Designing a minibinder against a nuclear transport factor 2 family protein

The target is a nuclear transport factor 2 family protein with this sequence: MTAQATDRDAILRVAQDYVEGMLFADESRLRSAFHPQCRIIGHFRGELEWLSLDDFVGALLDAGPALAEGGTPVWDVQALDITGDAASLKVVDDYAEMRFTDYLSLLKIGGRWSIINKLYYLHD

The starting design is a 94-residue minibinder: LEREFRRAEREVERLLDEMAATLREQERLPGPIDIGAHFRYARIRANYRALRREFAEARSGERKAEILAALEDLLADARDAARNLRRAVEELRQ

Here is the predicted structure of the unmutated complex.
Amino acid sequence: MTAQATDRDAILRVAQDYVEGMLFADESRLRSAFHPQCRIIGHFRGELEWLSLDDFVGALLDAGPALAEGGTPVWDVQALDITGDAASLKVVDDYAEMRFTDYLSLLKIGGRWSIINKLYYLHD
Amino acid sequence: LEREFRRAEREVERLLDEMAATLREQERLPGPIDIGAHFRYARIRANYRALRREFAEARSGERKAEILAALEDLLADARDAARNLRRAVEELRQ
């Protein structure tokens, strides 16, 4: 297994923790996926959002789980580009009948990959 | 089971309509968008539509009863969500 294949697997596990953390309203999985200083940025219903991690997690926990136990998350990796300890990951994911394209920036810090920024687009 | 399900459907739909109207009210007031309220509304609406599909597809009374119980839980959730959202909007107006 090459060093980049190991990094790829780790990054995809982080993305899985993000998507499933969001869908099942799982705080510990969400916080394991994101760097604490990250930002979540995009337009929601025409309004610019620039959230801290605490605001993003709080909103998801307030909403409650979007999938019942045993439900199947719908998401797909569109592109992954790794350069050294930095990566860019594009994911399409579904949340509560809303479809998002996420551009995730990741950084490897102390041997651990974390999402340092989520830039999203909410599809019609 | 069918009559009970349709009665719960109508009440969830009424609450979803109420929440949508209250969210539109909130959007006309100054301040940031209440993203958590929007997520909760969208999640309840999506769960409701899934339960409707499951009830229509269910082939046994036992499965229909399970789906009805889930819809009644969702109804309690929707009542709480609608109440909280109304309270939040009233507080912004004060």
């Amino acid at each position: 297994m090459t060093a980049q294949a190991t990094d790829r697997d780790a990054i995809l596990r982080v993305a899985q923790d993000y998507v499933e953390g969001m869908l099942f309203a799982d705080e510990s999985r969400l916080r394991s996926a994101f760097h604490p200083q990250c930002r979540i940025i995009g337009h929601f219903r025409g309004e610019l959002e620039w959230l801290s991690l605490d605001d993003f997690v709080g909103a998801l926990l307030d909403a409650g789980p979007a999938l019942a136990e045993g439900g199947t998350p719908v998401w797909d990796v569109q592109a992954l580009d790794i350069t050294g300890d930095a990566a860019s990951l594009k994911v399409v994911d579904d949340y509560a009948e809303m479809r998002f394209t996420d551009y995730l920036s990741l950084l490897k810090i102390g041997g651990r990959w974390s999402i340092i920024n989520k830039l999203y687009y909410l599809h019609d | 089971l069918e009559r009970e399900f349709r009665r719960a459907e109508r009440e969830v739909e009424r609450l979803l309509d109420e929440m949508a109207a209250t969210l539109r009210e909130q959007e006309r007031l100054p301040g940031p968008i209440d993203i958590g309220a929007h997520f909760r509304y969208a999640r309840i609406r999506a769960n409701y539509r899934a339960l409707r599909r499951e009830f229509a597809e269910a082939r046994s009374g036992e499965r229909k009863a399970e789906i009805l119980a889930a819809l009644e839980d969702l109804l309690a959730d929707a009542r709480d969500a609608a109440r909280n959202l109304r309270r939040a909007v009233e507080e912004l107006r004060q």

All structures and binding effects described here are computed predictions, not experimental findings.

The first variant evaluated is D17E + E27G, which is predicted to bind far more weakly than the starting design. Both positions lie in the binder's first helix. Position 17 has no steady contact with the target as either aspartate or glutamate, whereas E27 forms a salt bridge with target R45 that glycine cannot make. Binder I35 and F39 also lose contact with target F44. The missing bridge and glycine's low helix propensity make E27G the likelier cause, although the mutations are not tested separately.

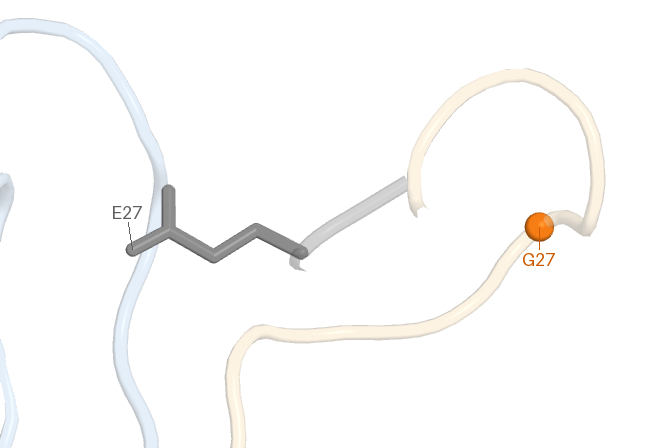
Close-up of E27G with the old binder laid onto the new pose, the old side chain in gray and the new one in orange; target residues, blue in the close-ups, are too distant to be drawn here. Only one of the repeated predictions is pictured each time, with dashes for its possible hydrogen bonds; the text goes by what most predictions agree on, which may be fewer bonds.

Think of E27P + R49Y as a large downgrade to predicted binding. Proline removes the bridge to target R45 and may distort the first helix. In the second helix, tyrosine replaces the salt bridge between binder R49 and target E97 with only a glancing contact. Binder R28 finds a new bridge to target E49, which apparently does not compensate. Either mutation could be responsible, and the starting design remains the running best.

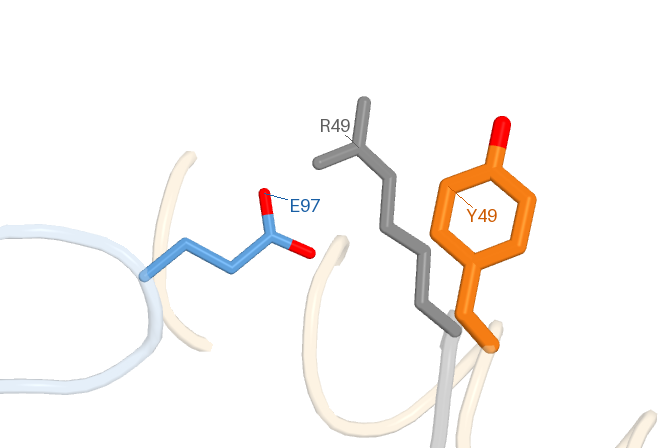
Close-up of R49Y with target E97.

Swapped into the running best, R43V boosts predicted binding to the target. The original arginine, in the second helix, hydrogen bonds to the backbone of target A63 and lies against target P65 and A66. Valine gives up that bond and nestles against target A63 and A66, while binder N47 gains a hydrogen bond to the backbone of target P65. A compact nonpolar side chain probably suits this alanine-lined surface better than a long, charged one. R43V is carried forward.

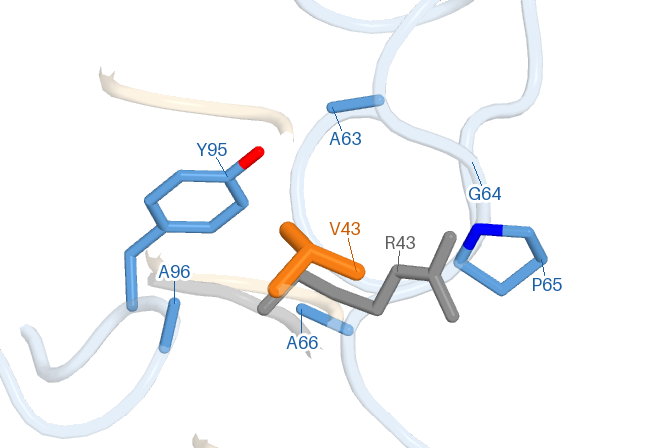
Close-up of R43V with target A63, P65, A66 and Y95.

The F39L variant is expected to keep roughly the affinity of the running best. Binder F39, in the second helix, spans a hydrophobic patch made of target F44, A59, L60, Y95 and M98. The smaller leucine reaches only F44 and A59, but binder V43 now meets target Y95. Keeping the site nonpolar, with a neighbor covering part of the vacated surface, may explain the tolerance. The running best retains F39.

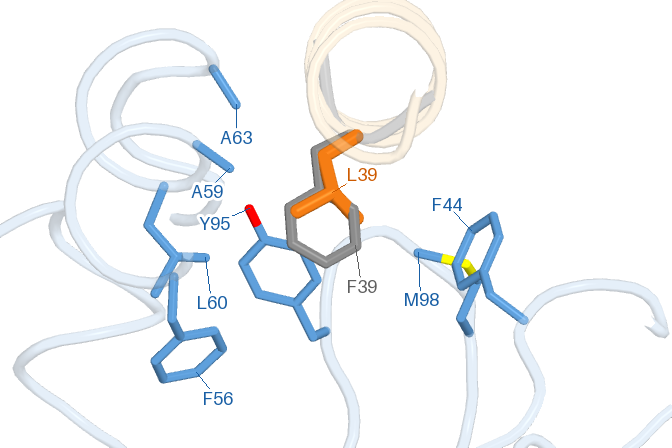
Close-up of F39L with target F44, A59, L60, Y95 and M98.

Carrying N47K, the modelled complex appears about as stable as the running best. Lysine at this second-helix position makes the same hydrogen bond to the backbone of target P65 as asparagine does. Its positive charge finds no salt bridge partner, so it seems to offer the target little that is new. The mutation is not kept.

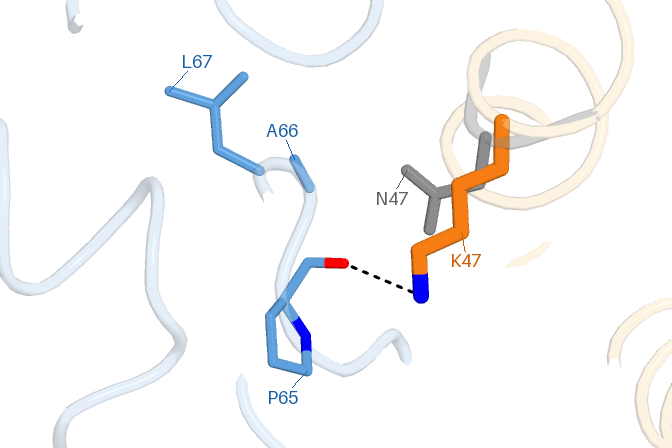
Close-up of N47K with target P65, A66 and L67.

Evaluated next, I33H + N47L gives a binder predicted to bind far more weakly than the running best. I33, in the binder's loop between the first and second helices, rests against target E47 and E49, whereas histidine only grazes E47. Leucine at binder position 47 loses the backbone hydrogen bond and merely brushes target P65, A66 and L67. Binder F39 also parts from target Y95. Both mutated sites loosen, so this variant alone cannot say which matters more.

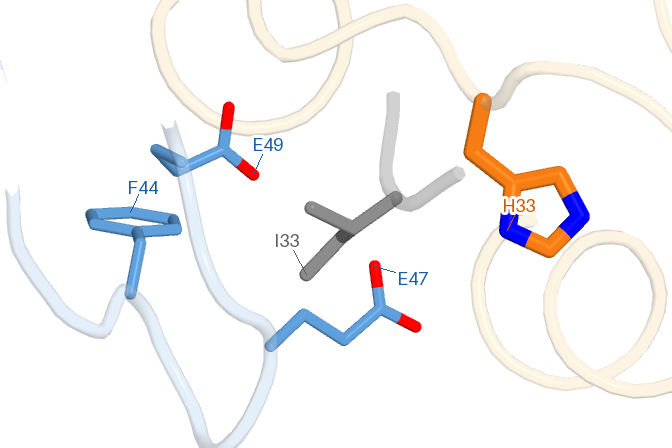
Close-up of I33H with target F44, E47 and E49.

I35R + A42G is best thought of as a large downgrade to computed binding. Early in the second helix, I35 leans on target F44. Arginine instead runs along target E49, L51 and F56, forming a salt bridge with E49 and a hydrogen bond to target Y120. Binder A42 has only light contact with target A96 and M98, and glycine keeps just the former. The richer contacts do not explain the result. Partly burying a charge may be costly, or glycine may weaken the helix, but neither effect is isolated.

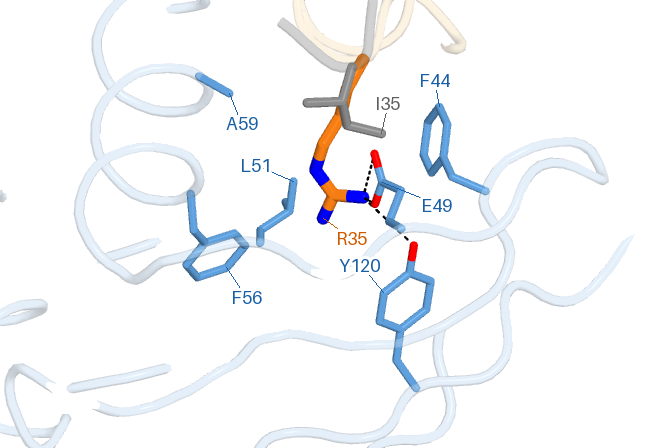
Close-up of I35R with target F44, E49, L51, F56 and Y120.

Introduced into the running best, P32R + H38M strengthens predicted binding. The loop proline has no steady target contact, while arginine hydrogen bonds to the backbone of target L48 and forms a salt bridge with target E49. Neighboring binder I33 releases target E47 and E49. In the second helix, methionine keeps the contact that H38 has with target F44 and extends it to target R45, and binder E27 regains its bridge to R45. Charge pairing on the acidic strand and a flexible nonpolar chain beside F44 could both contribute. Both mutations join R43V in the running best.

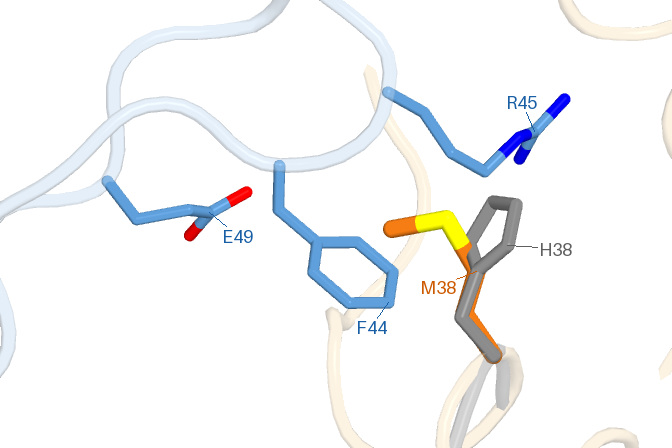
Close-up of H38M with target F44, R45 and E49.

The R32P variant is predicted to lose affinity for the target. Restoring proline while keeping M38 removes the hydrogen bond to target L48 and the bridge to target E49. Binder I33 settles against target F44 and E47, but binder I35 loses target L51 and binder A42 loses target M98. This reversion isolates R32 and supports a contribution of its own, probably through its polar grip on the strand. R32 stays.

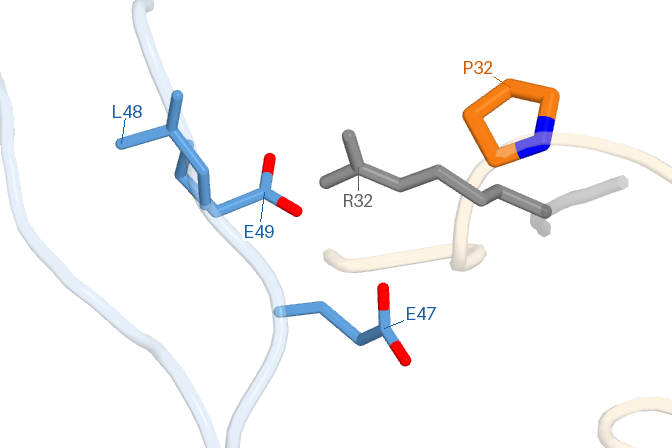
Close-up of R32P with target E47, L48 and E49.

With V43R, the modelled complex appears far less stable than the running best, in which V43 contacts target A63, A66 and Y95. Arginine recovers its hydrogen bond to the backbone of A63 but does not engage Y95. Binder F39 loses Y95 too, binder I35 loses target L51, and binder R32 loses its bond to target L48. The long side chain seems to change how the whole binder seats, at a cost that its own hydrogen bond does not repay.

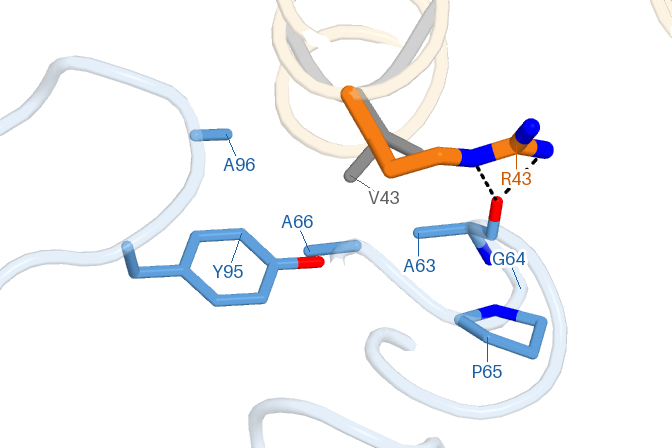
Close-up of V43R with target A63, P65, A66 and Y95.

Evaluation of I35F + V43R predicts far weaker binding than the running best. The variant replaces I35, which lies against target F44, E49 and L51, and V43, which lies against target A63, A66 and Y95. The binder cannot be placed reliably on the target, so its new contacts are unknown. V43R is already very damaging alone, which leaves the effect of I35F unclear.

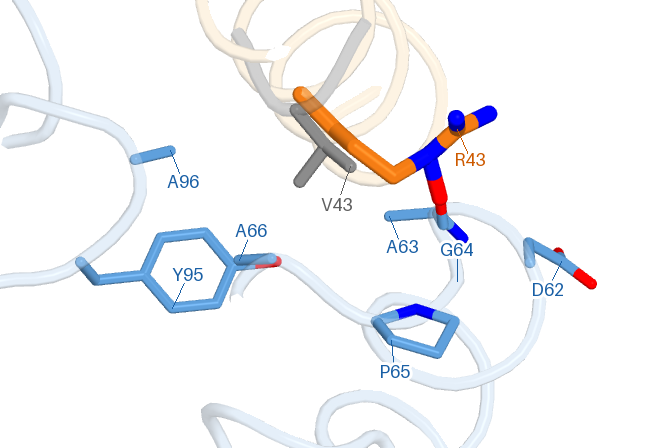
Close-up of V43R in the I35F + V43R variant, with target D62, A63, P65, A66 and Y95.

Think of N47V as a roughly neutral mutation for predicted binding. Valine cannot make asparagine's hydrogen bond to the backbone of target P65 and instead makes a nonpolar contact with target A66. That bond therefore seems dispensable or easily replaced. This casts suspicion on I33H in the earlier I33H + N47L variant, although leucine need not behave like valine. N47 is retained.

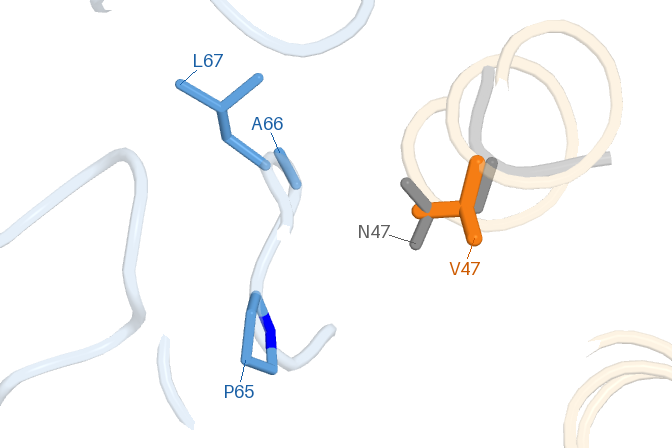
Close-up of N47V with target P65, A66 and L67.

Placed in the running best, A46Y impairs predicted binding. Alanine in the second helix sits against target A96 and E97, and tyrosine keeps these contacts while adding target A66. The contacts alone do not account for the decline. One possibility is that the space between these target loops fits a methyl group more comfortably than an aromatic ring.

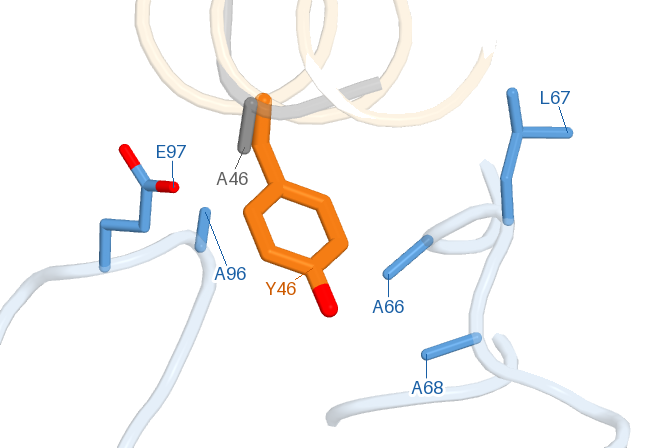
Close-up of A46Y with target A66, A96 and E97.

The N47W variant is expected to have about the same affinity as the running best. Tryptophan preserves the hydrogen bond to the backbone of target P65 and lays its ring against target L67 and A68. The extra contact brings no clear benefit, and the mutation is not kept. With asparagine, lysine, valine and tryptophan all faring alike, binder position 47 probably lies on a permissive rim of the interface.

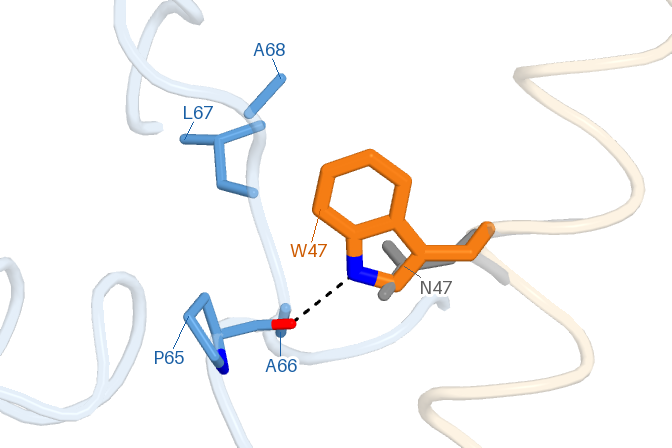
Close-up of N47W with target P65, A66, L67 and A68.

Carrying M38R, the computed complex looks far less stable than the running best. Methionine contacts target F44 and R45, while arginine keeps only F44. Binder R32 also loses its hydrogen bond to target L48 and its bridge to target E49, as binder I33 returns to that strand. A positive charge here may be repelled by target R45 and unsettle the nearby binder loop, a problem that methionine and the mostly neutral histidine would avoid.

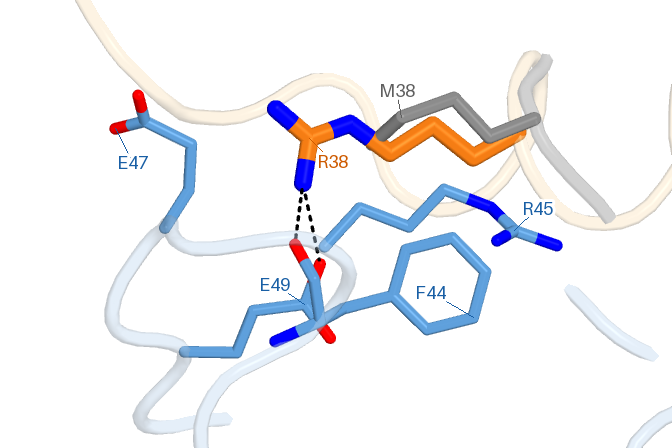
Close-up of M38R with target F44, R45, E47 and E49.

Evaluated together, I35F + A46V give a binder predicted to bind more weakly than the running best. Phenylalanine meets target F44, E49 and L51 just as isoleucine does, and valine meets target A96 and E97 just as alanine does. The only contact lost is between binder A42 and target M98. Both mutations add bulk without reaching new partners and might lift the helix slightly, but the loss cannot be assigned to either one.

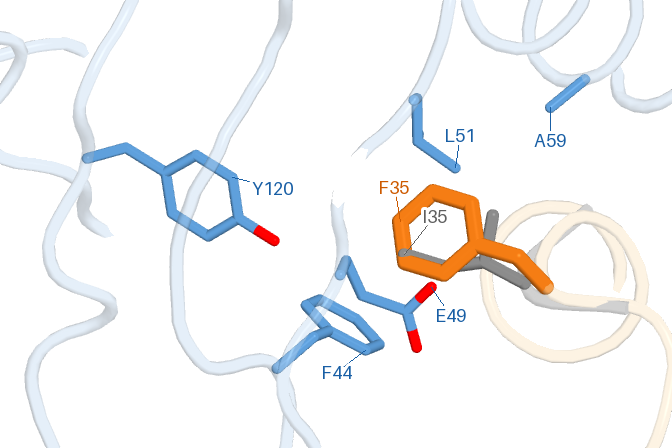
Close-up of I35F with target F44, E49 and L51.

Consider F39S a large downgrade to predicted binding. Phenylalanine covers target F44, A59, L60 and Y95, whereas the small, polar serine only skims target A63. Binder R32 also loses its hold on target L48 and E49. Since leucine is tolerated here in an earlier background, the likely requirement is hydrophobic bulk rather than an aromatic ring as such.

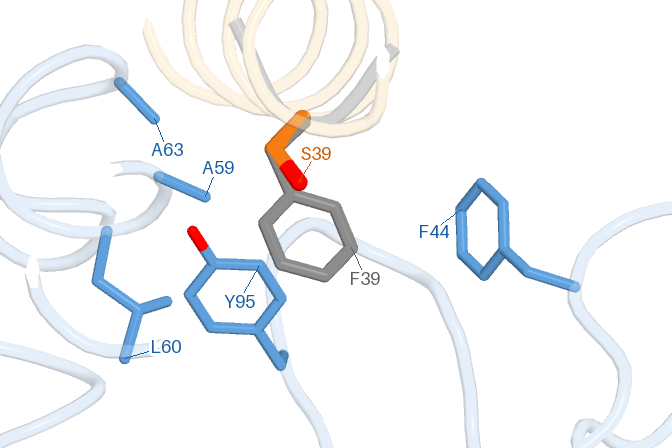
Close-up of F39S with target F44, A59, L60, A63 and Y95.

The best design overall carries P32R + H38M + R43V and is predicted, with a confidently modelled interface, to bind far better than the starting design: LEREFRRAEREVERLLDEMAATLREQERLPGRIDIGAMFRYAVIRANYRALRREFAEARSGERKAEILAALEDLLADARDAARNLRRAVEELRQ

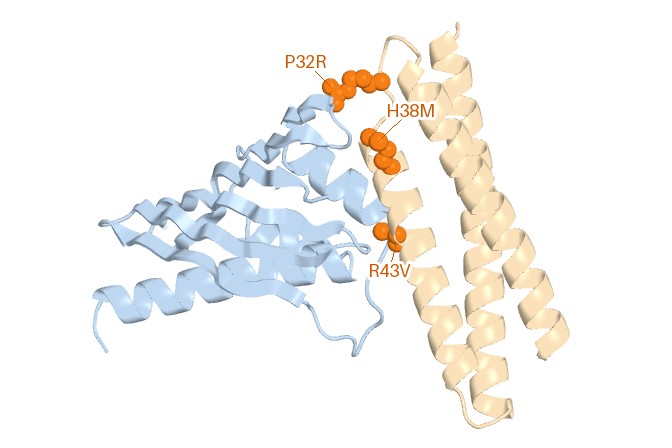
The whole final complex, with the target in pale blue, the binder in pale orange and the side chains that differ from the start as orange spheres.

The predictions favor a binder whose second helix presents a closely fitted nonpolar face to this target. Binder position 39 needs a substantial hydrophobic side chain, phenylalanine or leucine, on the patch around target F44 and A59. Position 43 does much better with compact valine than with arginine against target A63, A66 and Y95, a preference seen in both directions. Methionine at binder position 38 suits target F44 and R45, although its benefit over histidine is not isolated. Isoleucine at 35, beside target F44 and L51, and alanine at 46, beside target A96 and E97, are not bettered by any variant that replaces them.

Around that face, the predictions favor complementary charges. The best supported is binder R32, which reaches target E49 and the backbone of target L48. The bridges from binder E27 to target R45 and from binder R49 to target E97 look worth keeping, as do binder I33 and A42, though the evidence for these comes only from paired mutations. Binder position 47 accepts varied side chains with little predicted effect. The changes to avoid are arginine at 38 or 43, a small polar residue at 39 and a bulky ring at 46, and, less certainly, larger residues at 35 and glycine or proline within the helices. Added contacts and hydrogen bonds do not by themselves improve predicted binding, and matching size and charge to each patch of the target appears to matter more.